# A nanobody loop meets a Ruminococcus CPCC protein

A phenylalanine stands on one strand of this target, a flat, oily ring in a site that also offers tyrosines, threonines and a few charged groups. The target is a CPCC family cysteine-rich protein from Ruminococcus, possibly a single domain of it, and the binder is a nanobody.

Target sequence: MKVEKIQEYDIVKIKENGVVGTVVDIYSTKERKFYTVEDDARNADGGFDLYTCTEEQIEKVMNMEEMKCPCCGKRTVSEYDICDVCNWENDPVQLANPKLKGGANEMSLQEAIEAFKNGKEVK

Starting nanobody: EVQLQASGGGLVQAGGSLRLSCAASGRTSSIGAMAWFRQAPGKEREFVTAINWSDGSTSYTDSVKGRFTISRDNAKNTVYLEMNSLKPEDTAVYYCATAKAKILLPDVPEEAIDYWGQGTQVTVSS

Predicted complex (target, then binder):
Amino acid sequence: MKVEKIQEYDIVKIKENGVVGTVVDIYSTKERKFYTVEDDARNADGGFDLYTCTEEQIEKVMNMEEMKCPCCGKRTVSEYDICDVCNWENDPVQLANPKLKGGANEMSLQEAIEAFKNGKEVK
Amino acid sequence: EVQLQASGGGLVQAGGSLRLSCAASGRTSSIGAMAWFRQAPGKEREFVTAINWSDGSTSYTDSVKGRFTISRDNAKNTVYLEMNSLKPEDTAVYYCATAKAKILLPDVPEEAIDYWGQGTQVTVSS
């Protein structure tokens, strides 16, 4: 089984602190690779924190190519598709952090699942 | 850009101590971490220690753990390297360095560094 490579602009989670961010640079030495991850959330200064990590310190957020909608499960969606059944936008950051509000969707994934089950608007 | 001024090097006998300092100036608001590297004669430059600017967390190469301590003064944009129990193999030019990113690596490659200072010589006699 091939190990899936982490590439620039992949969404990853830093294991030790739980930060979900975007790979913005990859550097190779003769011995290993290391990665610069930009925190997707703004810091107190309005900018974005950067982290230098090894491959072992990060994990790729699951590839979202053609999966069932994580909110309603009724449609096959790709990354960032808006589900035409429940209106959930398939944001890989919110998929990896089901309690995170304010990504591509105002609601978190947990809230959206509950809203859909109760016949309420998903937004 | 950031300018780095290292000082405190010198000659010391094995078992002795030295304290290095490195002051940063310029666009210091972009500093995520500061580090020390060293280069012994005939060898490639190698990582020694780093400190993350915002939370003070540190990392050390194995050969200096328990002997070297990095610390910071954020108000002065300055880091210190306290070197104790010095050995002849610690002889090197020591370089202060900065990175924009916080360093989560236990062993920081040169490619993670954004700015380098001029080195300061440390010589440990046997």

Every verdict on binding here comes from calculations on modelled structures, with no experiment behind it. Nanobody numbering is sequential along the chain. Residues numbered above 100 belong to its CDR3 loop, and lower numbers are the target's unless stated otherwise. Each round alters the incumbent, the best design so far.

## CDR3 and the Phe34 face

What do L105P and A112L do to the starting design?

Result: Predicted binding improves, and the pair is carried forward. The starting nanobody has no reliable docking position, but now Pro105 lies against the target's Phe34, Thr52 and Thr54, and Leu112 against Tyr27 and Phe34. Proline may stiffen the loop while leucine covers more aromatic surface than alanine, though their contributions cannot be separated.

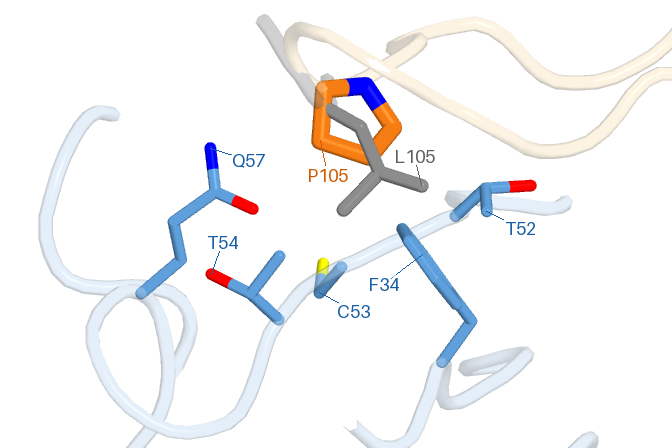
L105P near the target's Phe34, Thr52, Cys53, Thr54 and Gln57, with the old side chain gray, the new one orange and target residues blue. Here and below, any dashes link polar atoms that lie close in one sampled model; some don't hold up in repeat predictions, and the text doesn't count them.

How does P109V fare?

Result: It ranks far lower, and the incumbent stays. Pro109 rests on the target's Tyr27, Thr29 and Phe34, whereas the valine variant cannot be placed with confidence. Both residues are nonpolar, so the ring's shape or its restraint on the backbone probably matters.

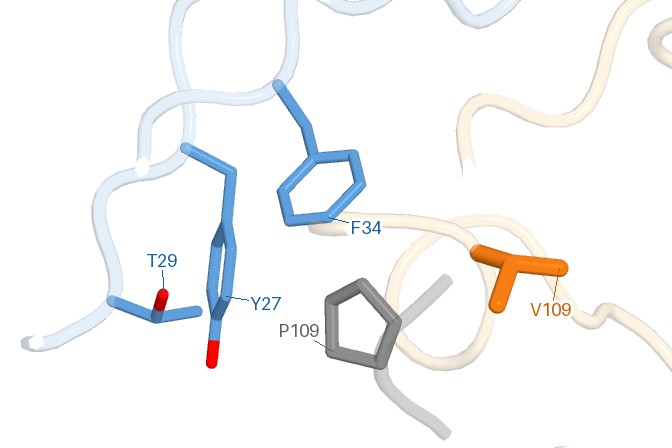
P109V laid onto the earlier pose, beside target Tyr27, Thr29 and Phe34.

What about V108H, next door?

Result: Predicted binding is much weaker. Val108 makes a compact hydrophobic contact with Phe34, and with histidine the docking becomes uncertain. A larger, more polar ring may fit that spot poorly.

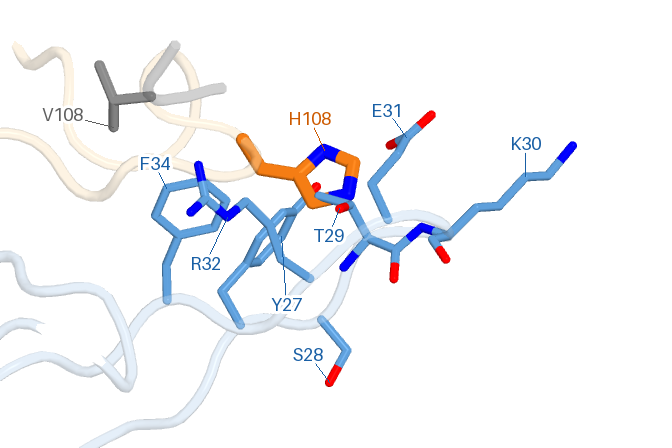
V108H laid onto the earlier pose, with target residues including Tyr27, Arg32 and Phe34.

## Along Tyr51 and Thr52

What happens with I103F and L104R together?

Result: The predicted effect is strongly negative. In the incumbent, Ile103 leans on the target's Tyr51 and forms a backbone hydrogen bond with Thr52, which Leu104 only grazes. The variant has no dependable binding mode. Added bulk or the new charge could be responsible.

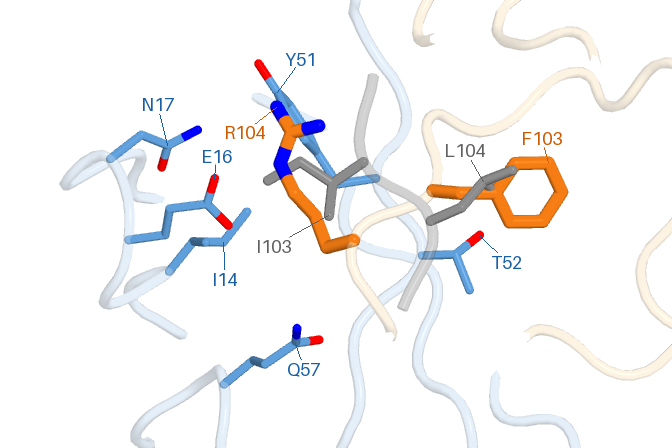
I103F and L104R near target Ile14, Glu16, Tyr51, Thr52 and Gln57.

Does P106G make a difference?

Result: The design is far inferior by the score. Pro106 merely brushes the target's Arg32, so direct contact does little to explain why the model loses its settled orientation. Glycine may leave the loop too flexible.

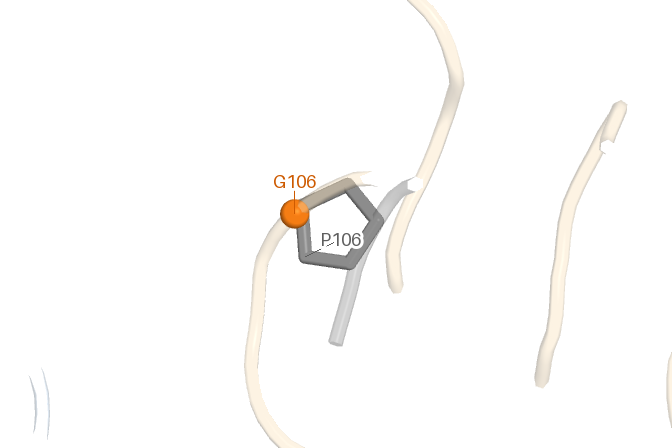
P106G laid onto the earlier pose, with no target residue close enough to draw.

How do A101F and P105Q perform as a pair?

Result: Predicted binding is sharply reduced. Ala101 sits against Tyr51 and Pro105 against Phe34, Thr52 and Thr54, but the variant finds no convincing fit. Phenylalanine might crowd the first site, or flexible, polar glutamine might be ill suited to the second.

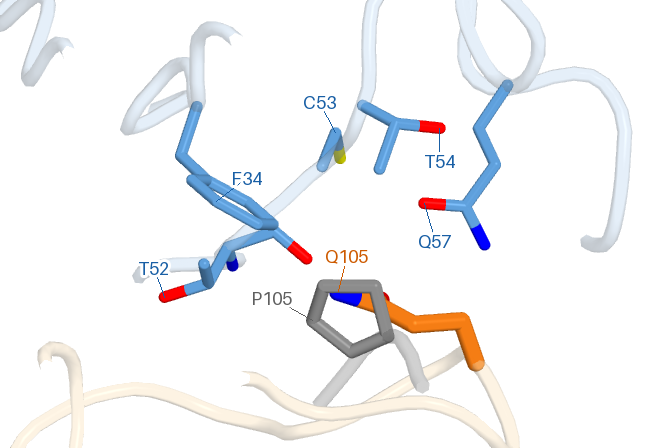
P105Q among target Phe34, Thr52, Cys53, Thr54 and Gln57.

And A101Y with P105L?

Result: This pair ranks much lower. It puts a large ring where alanine meets Tyr51 and returns the original leucine to the spot by Phe34, leaving the complex poorly defined. That is consistent with proline being useful at 105, though the tyrosine confounds the comparison.

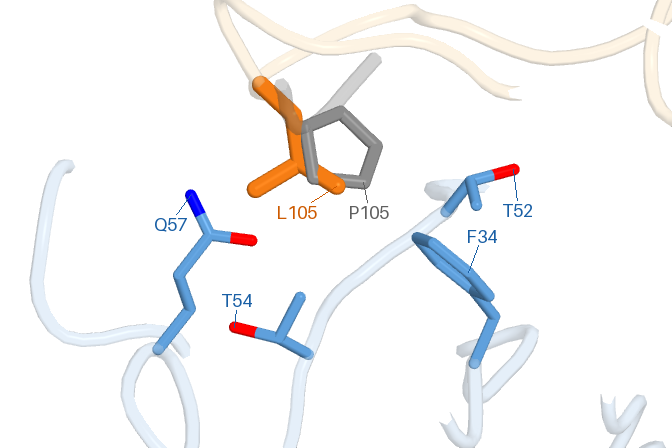
P105L beside target Phe34, Thr52, Thr54 and Gln57.

What does A101W do alone?

Result: Predicted binding is weaker. Tryptophan replaces the small methyl group touching Tyr51, and no trustworthy arrangement emerges. With only one replacement involved, this is more direct evidence that position 101 may have little spare room.

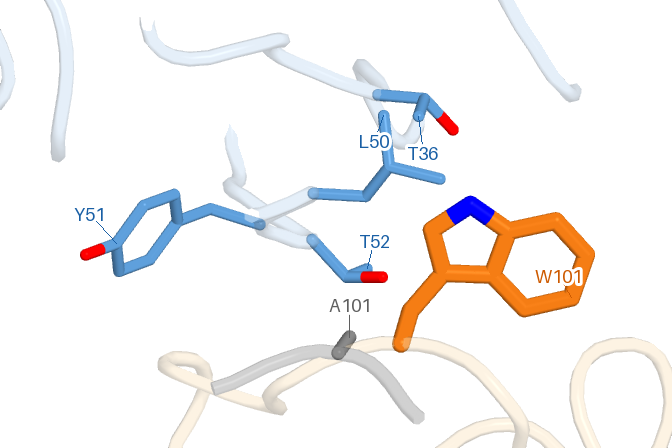
A101W near target Thr36, Leu50, Tyr51 and Thr52.

## The two ends of the contact surface

How does tryptophan fare in L112W?

Result: The predicted effect is negative and large. Leu112 nestles against the target's Tyr27 and Phe34, while the tryptophan variant fails to dock reliably. Aromatic neighbours do not guarantee space for another ring, and a rigid indole is plausibly too big.

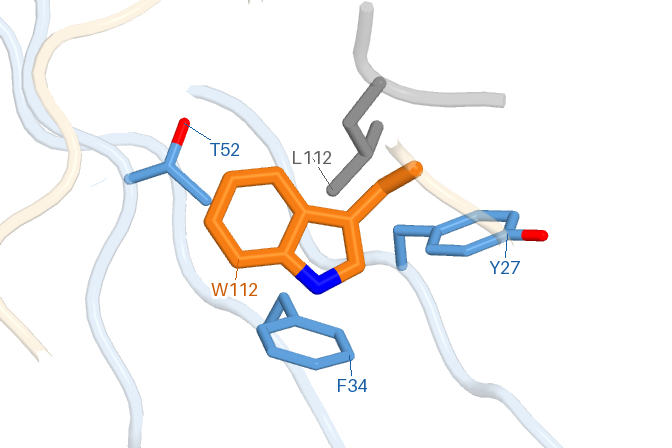
L112W beside target Tyr27, Phe34 and Thr52.

What follows from A101D plus E111G?

Result: The design ranks lower. The incumbent meets Tyr51 with Ala101 and Tyr27 with Glu111, but the variant's placement is unclear. Aspartate brings charge to a nonpolar contact and glycine removes a contacting side chain, and either could be costly.

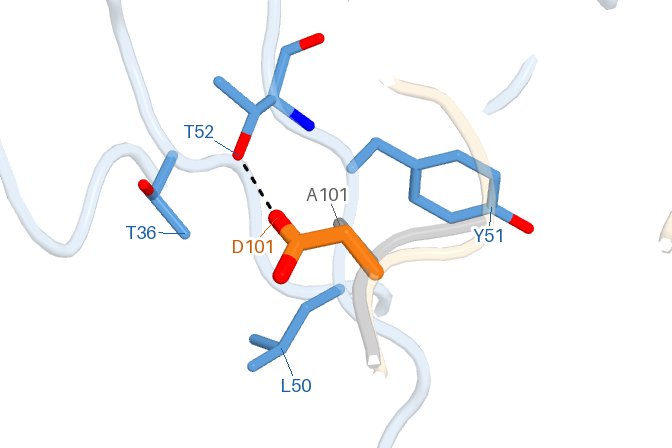
A101D near target Thr36, Leu50, Tyr51 and Thr52.

Where do A101M and P106E land?

Result: They are inferior by the score, so the incumbent remains the design from the first round. Neither the Tyr51 contact nor the light touch on Arg32 can be confirmed in the uncertain model. Methionine may be too long, or losing proline may loosen the loop despite glutamate's potential attraction to arginine.

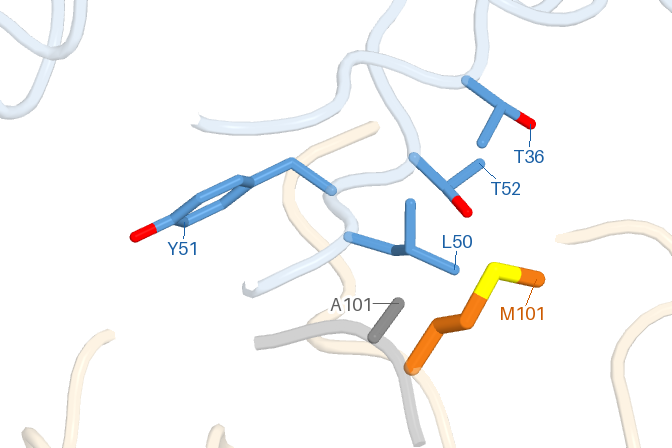
A101M near target Thr36, Leu50, Tyr51 and Thr52.

## CDR1 and the flanks of CDR3

What does G32A, in the nanobody's CDR1, change?

Result: Predicted binding is much stronger, and this becomes the incumbent. Neither glycine nor alanine here keeps steady contact with the target, yet CDR3 rearranges. Ile103 gives up Tyr51 and its backbone hydrogen bond with Thr52. Lys102 leaves Asp49 and forms a backbone bond with Thr52, while Leu104 settles against Glu16 and Tyr51. The effect appears indirect, perhaps because alanine restricts CDR1 and shifts the neighbouring loop.

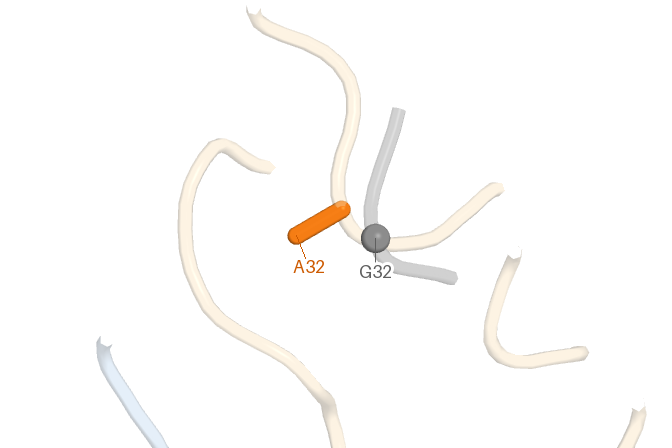
G32A in the nanobody, with no target residue close enough to draw.

How does this version respond to L104K?

Result: Predicted binding falls steeply. Leu104 now contacts Glu16 and Tyr51, and its backbone hydrogen-bonds to Thr52 and Gln57. With lysine, the model no longer places the nanobody securely. A positive charge near Glu16 looks attractive, but branched, nonpolar packing seems to count for more.

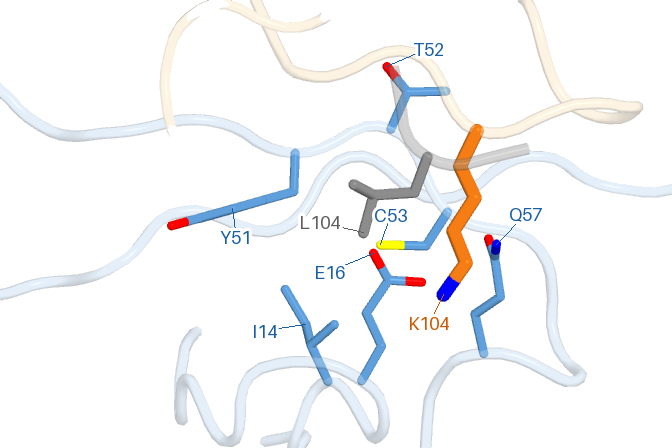
L104K laid onto the earlier pose, near target Ile14, Glu16, Tyr51, Thr52 and Gln57.

What is the effect of I113M?

Result: The design ranks higher and takes over as incumbent. Position 113 has no lasting target contact before or after. Elsewhere, Leu104 reaches Ile14 and Asp107 forms a salt bridge with the target's Arg32, while Pro105 loses touch with Gln57. Unbranched methionine may let the loop seat itself differently.

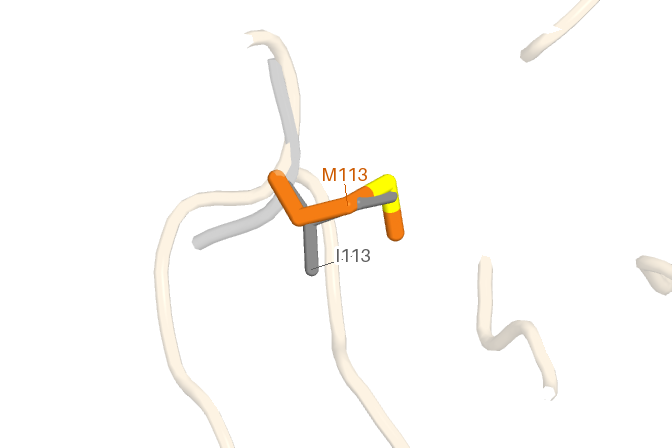
I113M, with no target residue close enough to draw.

What comes of L104G?

Result: Predicted binding is greatly reduced, and the replacement is dropped. Leucine's contacts with Ile14, Glu16 and Tyr51 and its backbone hydrogen bonds give way to faint contact with Thr52 and Gln57. Val108 also loses Phe34, suggesting that Leu104 helps hold the wider loop in place.

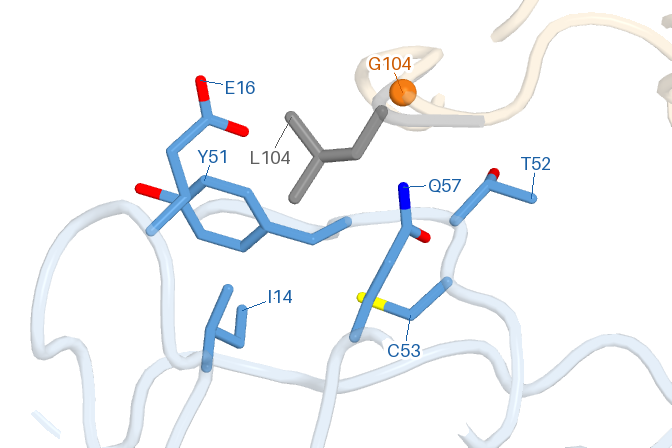
L104G near target Ile14, Glu16, Tyr51, Thr52 and Gln57.

## What the target asks of a binder

The best design carries G32A, L105P, A112L and I113M. It ranks far above the start, and its predicted interface is confident.

Final nanobody: EVQLQASGGGLVQAGGSLRLSCAASGRTSSIAAMAWFRQAPGKEREFVTAINWSDGSTSYTDSVKGRFTISRDNAKNTVYLEMNSLKPEDTAVYYCATAKAKILPPDVPEELMDYWGQGTQVTVSS

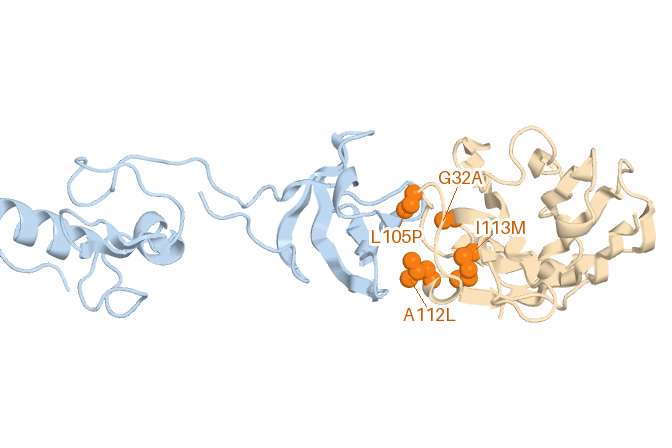
The final complex, with the target pale blue, the nanobody pale orange and side chains that differ from the start as orange spheres.

The predictions favor a CDR3 that covers the target's Phe34 with modest nonpolar side chains: Pro105, Val108, Pro109 and Leu112. The last two also meet Tyr27, which hydrogen-bonds with Glu111, and Asp107 pairs with the target's Arg32.

On the other side, they favor small Ala101 against Leu50 and Tyr51, and branched, hydrophobic Leu104 against Ile14, Glu16 and Tyr51. Backbone hydrogen bonds tie Lys102 to Leu50 and Thr52, and Leu104 to Thr52 and Gln57. Away from the contact surface, the nanobody's Ala32 and Met113 are preferred, probably for their influence on loop shape.

The models argue against replacing the prolines at 105, 106 and 109, putting a positive charge or glycine at 104, and introducing histidine at 108 or tryptophan at 112. Every larger residue tried at 101 also accompanies a lower rank, though only tryptophan is tested alone.